# Substitutions in a minibinder against D-octopine dehydrogenase

The binder covers a largely hydrophobic surface of D-octopine dehydrogenase from Pseudomonas aeruginosa, where helices and loops present aliphatic and aromatic side chains alongside a few charged ones. The starting design is a helical minibinder of 63 residues.

Target sequence: MEIGFSCITAVIHPAPALMNAGWIESTGGDFFFYRQGMSRAVVDVMEGVDRERLAIAERYGFALPSTLALMNAYYHARFTSLADFARHSTEHNHTKMTPASLRHRFIAQDVPYVLVPWYELGRKAGIEARTIQSLIQLASLVHNENYLETGRTLRKLGLQQEDREGILAAAGDSQRAQPLRHAGYATAHC

Starting binder sequence: SPSKEDRLAIIILLMLLMGYPIGDDFDEEEKEFINKLINSNLSNEEMQKAVMKFFFEKAQRQH

A model of the two together, with the target as the first chain:
């Protein structure tokens, strides 16, 4: 499955879709996903996801840019916060953009294919990503599906038990490049 | 420096943490890109920029 622009959409899409589930179902998505759907509380949850993503990345030796920084770089913008972005981005508020149903890719793709692997990477690195976990659980209940089992788990990516130390070592956590081993990656070529 | 296997592992971790949804298989464009990164002398920061650029450009070619 190919997901289009998805570099940071798992920070942007699942939380507002899930937290506005009743509004989506009652109106068929007849509201502005960004300027109405991304209220202060919703943005707080989105920022929680991004903080957890960045903390996990740091454990693996990466100093990744925040979602806000990525959005500003991509759109050549200077938004001061995700709330500012949600309220004032003309590109994202030109139309409503809200899903018409909860079976939309904002949940059905972003949760199992991005949030699940982030959550599991965090667990292997000793980070309890509570915000990400909560969204995975809520999405699973809403869709009557256990996304922790059906999603793109580290097991499915060949990053199981033997890979945790390899992941940490390869990312420079031990200050030494050690292979994650090609025990799943090189031979899988995916 | 790092072996090709080490570089591959680093690239995959970076892709996951940048939010790229890695499926069961890489398509041919992804394989070519990863191979170029494996054989490059890019720093980690340069690698992050290259991965971000690749994924934004691929995303813009929407189905």
């Amino acid at each position: 499955m190919e997901i289009g622009f998805s570099c940071i959409t798992a920070v942007i899409h699942p939380a507002p879709a899930l937290m506005n589930a009743g509004w989506i179902e009652s109106t068929g998505g007849d509201f502005f996903f960004y300027r109405q759907g991304m209220s202060r509380a919703v943005v707080d949850v989105m920022e929680g996801v991004d903080r957890e993503r960045l903390a996990i990345a740091e454990r693996y030796g990466f100093a990744l840019p925040s979602t806000l920084a990525l959005m500003n770089a991509y759109y050549h913008a200077r938004f001061t916060s995700l709330a500012d972005f949600a309220r004032h981005s003309t590109e994202h508020n030109h139309t409503k953009m809200t899903p018409a149903s909860l079976r939309h890719r904002f949940i059905a793709q972003d949760v199992p294919y991005v949030l699940v692997p982030w959550y599991e990477l965090g667990r292997k690195a000793g980070i309890e990503a509570r915000t990400i976990q909560s969204l995975i659980q809520l999405a699973s209940l809403v869709h009557n599906e256990n996304y922790l089992e059906t999603g793109r788990t580290l097991r499915k990516l060949g990053l199981q038990q033997e890979d945790r130390e390899g992941i940490l070592a390869a990312a420079g956590d031990s200050q030494r490049a050690q292979p994650l081993r090609h025990a799943g990656y090189a031979t899988a070529h995916c | 420096s790092p072996s090709k296997e080490d570089r591959l592992a680093i690239i995959i971790l970076l892709m996951l943490l940048m939010g790229y949804p890695i499926g069961d298989d890489f398509d041919e464009e992804e394989k070519e890109f990863i191979n170029k990164l494996i054989n490059s002398n890019l720093s980690n920061e340069e690698m992050q920029k290259a991965v971000m650029k690749f994924f934004f450009e691929k995303a813009q070619r929407q189905h």

All structures and effects on binding are computational predictions, not measurements. Each round alters the template, meaning the best design so far, and substitutions always refer to the binder.

## Round 1. F26D

Binder F26 lies in a loop and has no steady contact with the target. Carrying F26D, the modelled complex appears less stable than the template's. The variant has no reliable pose, and the contacts do not explain the loss. The phenylalanine may support the binder's own fold.

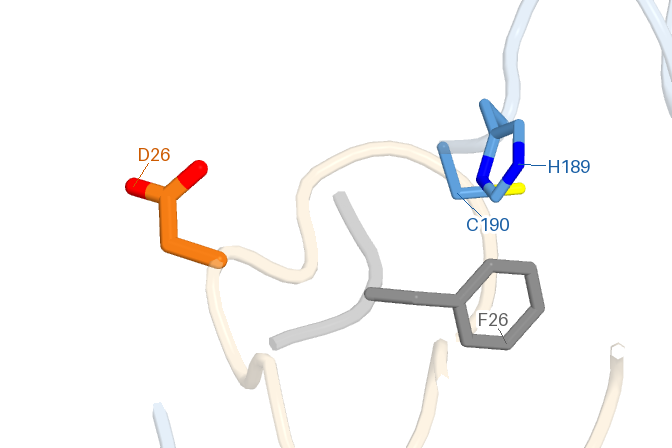
F26D is overlaid on the template's pose near target H189 and C190, with the old side chain gray, the new one orange and target residues blue. These views use one predicted model apiece and draw its polar contacts as dashes; only those that persist from model to model count as bonds in the text.

## Round 2. A9V+F56L

A9, in helix 1, has no regular target partner, while F56, in helix 3, rests against target F5 and Y74. The variant is predicted to keep roughly the template's affinity and is not adopted. In a shifted pose, V9 meets target A170, L56 keeps Y74, and binder F55 reaches target C7. Leucine seems tolerable at 56, although opposing effects could cancel.

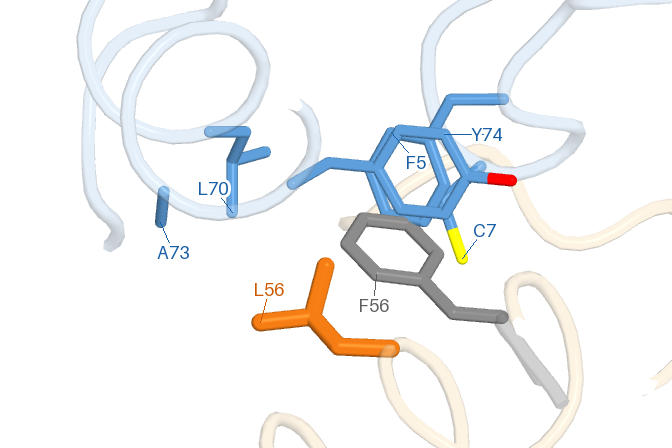
F56L is shown with target F5, C7, L70, A73 and Y74.

## Round 3. L16Y+Y20R

L16, in helix 1, sits against target P117, L121 and L157 and makes a backbone hydrogen bond to W118. Binder loop residue Y20 grazes target S6. The computed call for the pair is weakened binding. No dependable pose emerges. Tyrosine may be too bulky for the leucine's site, but the arginine could also contribute.

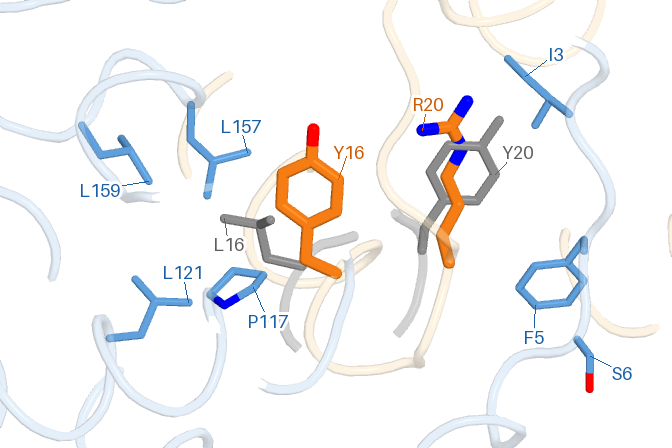
L16Y+Y20R is shown with target residues including S6, P117, L121 and L157.

## Round 4. F26V+F56H

This pair replaces the loop's F26, which lacks a lasting target contact, and F56, which touches target F5 and Y74. In the model, it leaves the binder far worse at binding. The variant cannot be placed with confidence. The more polar histidine may suit the aromatic patch poorly, and losing F26 may add to the cost.

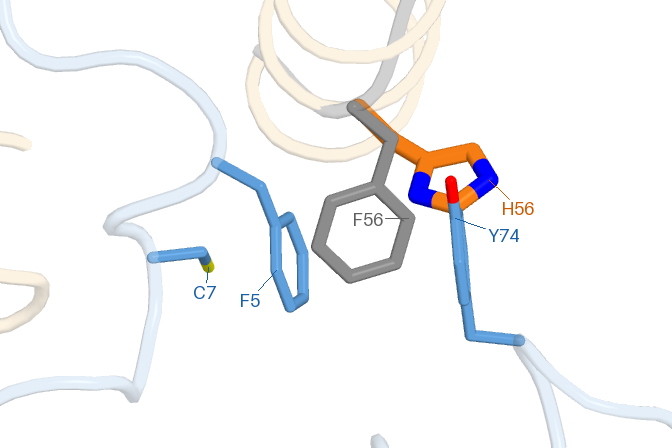
F56H is overlaid on the template's pose beside target F5, C7 and Y74.

## Round 5. M52L

M52, in helix 3, only brushes target L70. The M52L variant is expected to bind less strongly than the template. Its pose is uncertain, and so marginal a contact explains little. Branched leucine may fit poorly where flexible methionine can adapt.

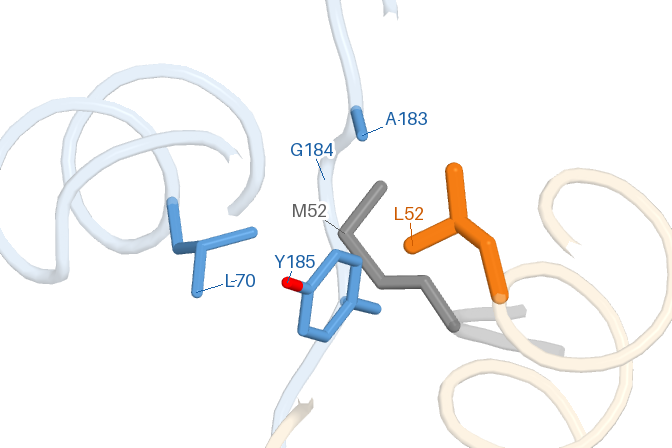
M52L is shown with target L70, A183, G184 and Y185.

## Round 6. L13N+F26S

L13, in helix 1, nestles against target Y60, F62 and L121, whereas binder F26 has no steady partner. With L13N+F26S, the predicted complex appears far less stable than the template's. No reliable pose is found. Burying asparagine's amide among hydrophobic residues is probably costly, although its effect cannot be separated from that of F26S.

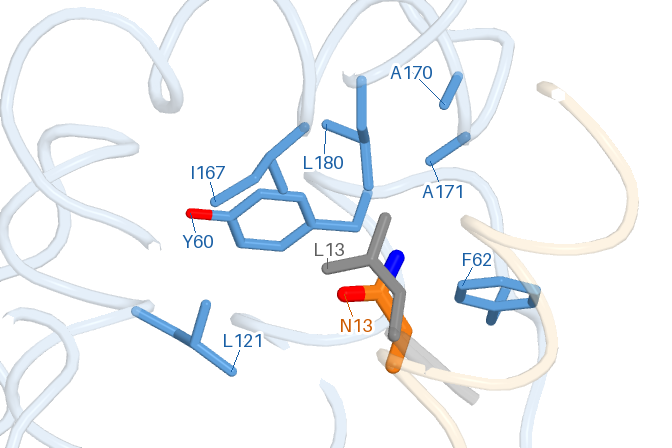
L13N is overlaid on the template's pose among target residues including Y60, F62 and L121.

## Round 7. L16F

L16, the neighbor of target P117, L121 and L157, now changes alone. The L16F variant is predicted to lose affinity. It has no well-defined placement. Since phenylalanine is also hydrophobic, size or shape is the likely problem, consistent with the tyrosine in round 3.

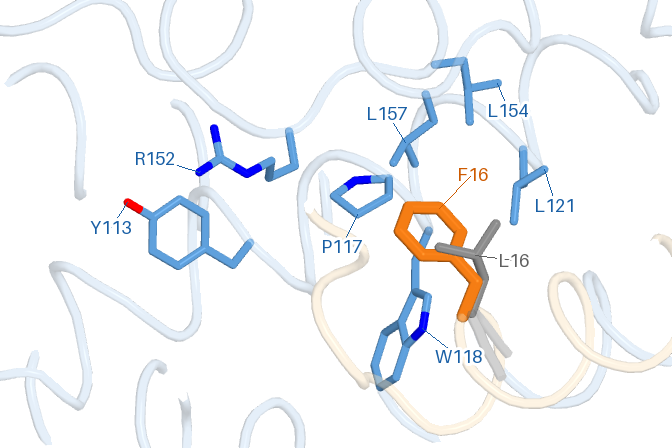
L16F is overlaid on the template's pose near target residues including P117, W118, L121 and L157.

## Round 8. P2Q+A9L

Neither P2, in the N-terminal loop, nor A9, in helix 1, steadily engages the target. The computed call is improved binding, and P2Q+A9L becomes the template. Q2 hydrogen-bonds to the backbone of target A170, and L9 lies against target I167. As the pose shifts, binder D6, I10 and M18 gain target A170, A171 and L70, respectively, while binder L17 loses target I56 and binder A59 loses target F5. Leucine's longer reach and glutamine's hydrogen bond plausibly anchor this end of the binder, but neither is tested alone.

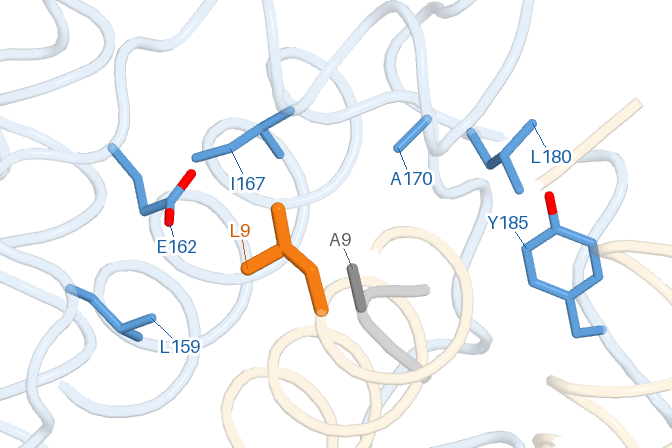
A9L is shown with target residues including E162, I167 and A170.

## Round 9. L13F

In the new template, L13 contacts target F62, L121 and I167. In the model, L13F leaves the binder much worse at binding. No trustworthy pose results. Together with round 6, this suggests a site that needs both hydrophobicity and a leucine-like size.

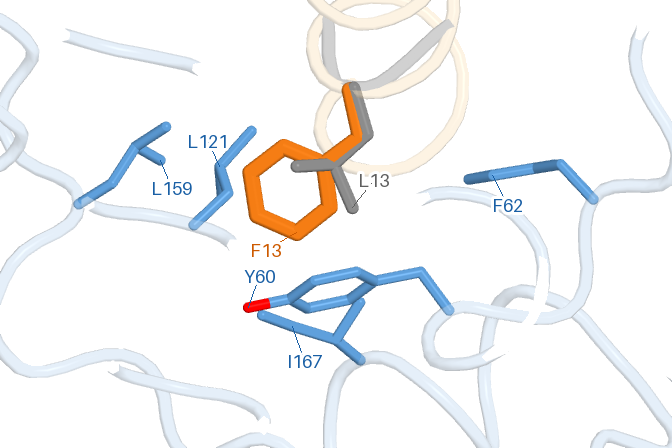
L13F is overlaid on the template's pose among target Y60, F62, L121, L159 and I167.

## Round 10. I12L+L16I

In helix 1, I12 skims target L159, while L16 contacts target P117, W118, L121 and L157. The variant is expected to bind more strongly than the template, and replaces it. The pose shifts and L12 meets target Y185. I16 keeps L121 and the backbone hydrogen bond to W118 but gives up P117 and L157. Both substitutions change branching without changing size, so a better shape match is a plausible reason, with the credit unresolved.

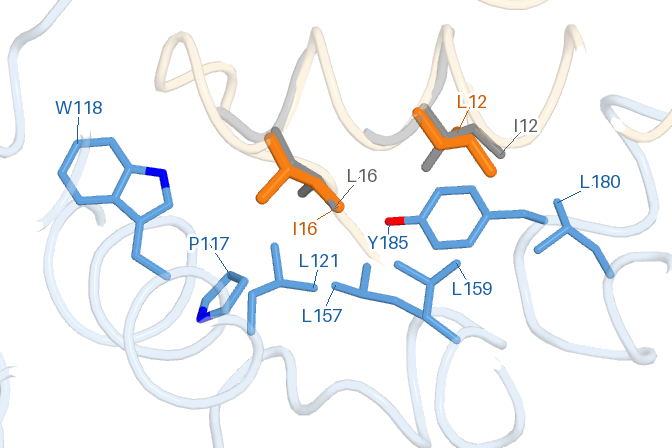
I12L+L16I is shown with target residues including W118, L121, L159 and Y185.

## Round 11. P21F+I22L

In the loop after helix 1, P21 leans on target Y113, and I22 touches target L157 and makes a backbone hydrogen bond to R152. With both replaced, the modelled complex appears far less stable than the template's. F21 reaches target Y113 and V114, and contacts form elsewhere, but L22 hardly reaches L157. Binder positions 22 and 23 both lose their backbone hydrogen bonds to R152, and binder L9 loses target E162. Proline's rigidity or isoleucine's branching may hold the loop in shape for those bonds.

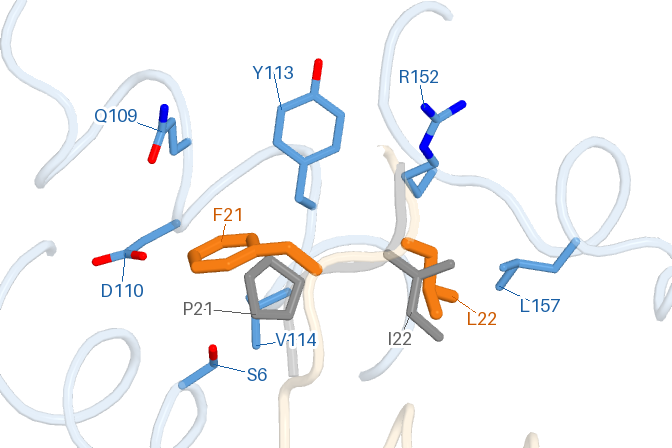
P21F+I22L is shown with target residues including Y113, V114, R152 and L157.

## Round 12. F55M

F55, in helix 3, lies against target C7. The F55M variant is predicted to gain affinity and becomes the template. M55 has no persistent target contact, so the contacts do not account for the gain. A slimmer, flexible side chain may let the helix settle more comfortably.

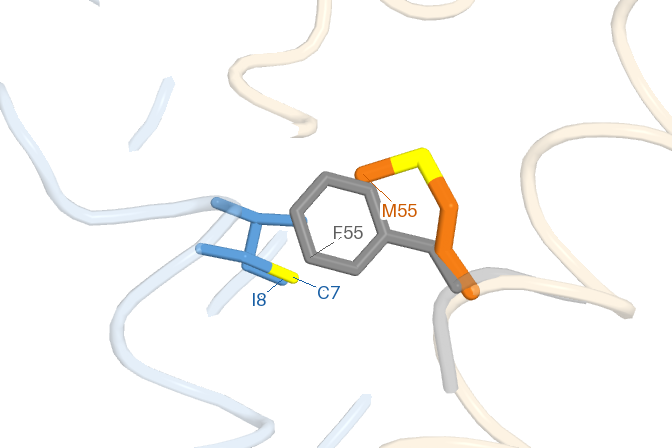
F55M is shown with target C7 and I8.

## Round 13. Q48W

Q48, in helix 3, hydrogen-bonds to the backbone of target A63 and touches L64. Computed binding is essentially unchanged by Q48W, and the template stays. W48 covers target L64 and P65 without the hydrogen bond. In the shifted pose, binder Q2 and D6 lose target A170, and binder L9 loses target I167. The added nonpolar packing may offset these losses.

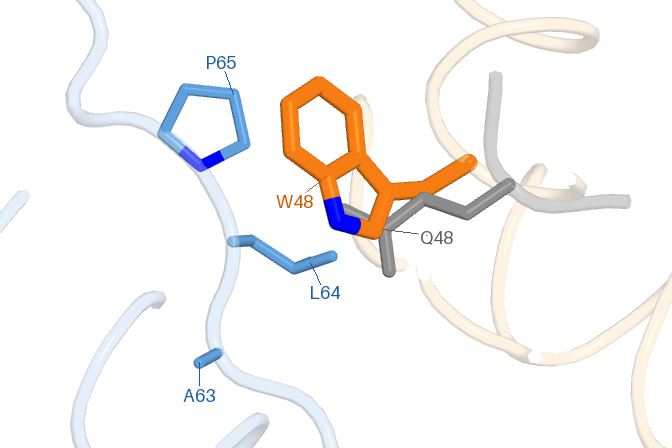
Q48W is shown with target A63, L64 and P65.

## Round 14. Q48Y+F56D

Q48 engages target A63 and L64, and F56 now sits against target L70, A73 and Y74. In the model, this pair leaves the binder far worse at binding. Y48 contacts target L64, L180 and Y185, while D56 merely grazes S6. The pose shifts, adding contacts for binder L13 and I16 but removing others for Q2, I10 and L17. Since position 48 tolerates tryptophan, a charge at the hydrophobic site of 56 is the likelier cause, though it is not isolated.

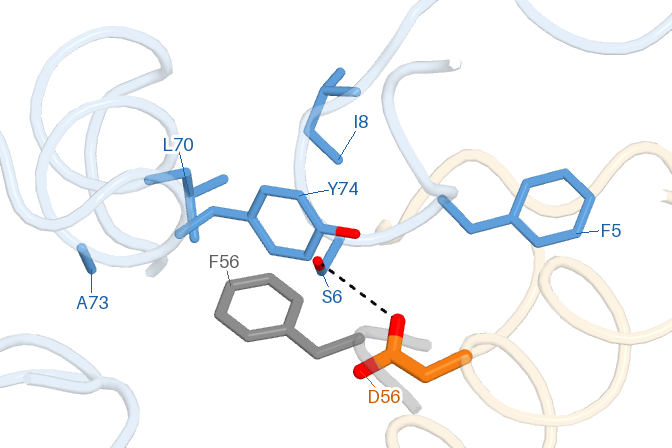
F56D is shown with target residues including S6, L70, A73 and Y74.

## Round 15. L14V+F26L

L14, in helix 1, touches target F62, and the loop's F26 still has no steady partner. The variant is expected to bind less strongly than the template. V14 retains F62 and L26 gains no partner, but the pose shifts. Binder I22 loses its hydrogen bond to target R152, and binder Q48 loses target L64. Either smaller side chain could disturb the binder's internal packing.

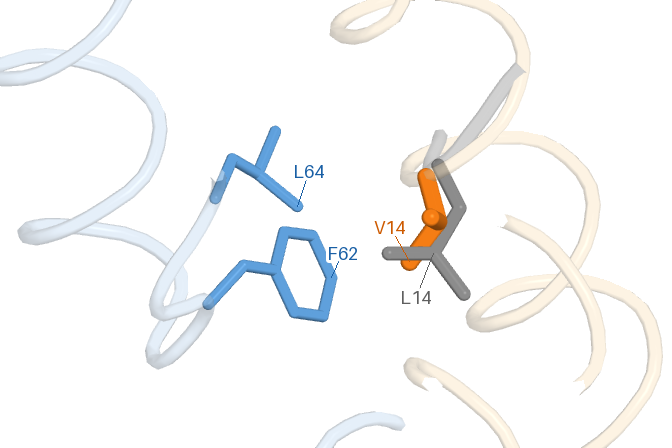
L14V is shown with target F62 and L64.

## The final design and what the target favors

The best design is the template from round 12, carrying P2Q+A9L+I12L+L16I+F55M. It is predicted to bind far better than the start, with a confidently modelled interface.

Final binder sequence: SQSKEDRLLIILLLMILMGYPIGDDFDEEEKEFINKLINSNLSNEEMQKAVMKFMFEKAQRQH

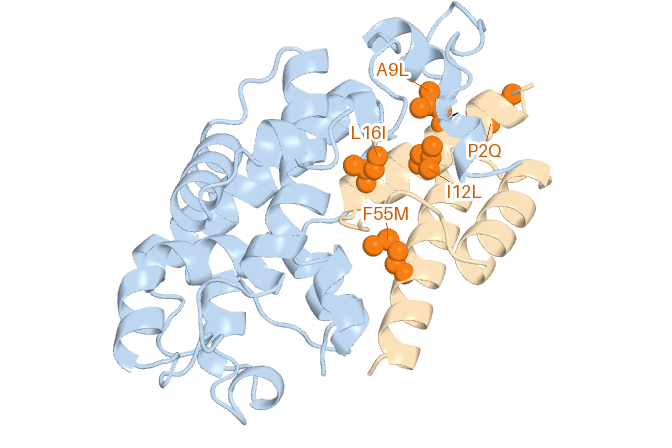
The whole final complex is shown with the target pale blue, the binder pale orange and side chains that differ from the start as orange spheres.

The predictions favor an aliphatic face on helix 1. Binder L9, I10, L13, L14 and L17 cover the patch around target F62, L121 and I167, while L8 and L12 meet target Y185. Leucine is preferred at 13, and isoleucine at 16 in combination with leucine at 12. Glutamine at 2, introduced with L9, adds a hydrogen bond to the target backbone.

In the following loop, the predictions favor keeping P21 and I22, with positions 22 and 23 making backbone hydrogen bonds to target R152 and D24 forming a salt bridge with it. On helix 3, they favor methionine at 52 and 55 and a hydrophobic residue at 56 against target Y74. Position 48 accepts glutamine or tryptophan.

The predictions disfavor aromatic rings at 13 and 16 and, on the evidence of paired substitutions, polar or charged residues at 13 and 56. They also favor leaving F26 in place: it has no steady target contact, yet every variant that replaces it is predicted to bind more weakly.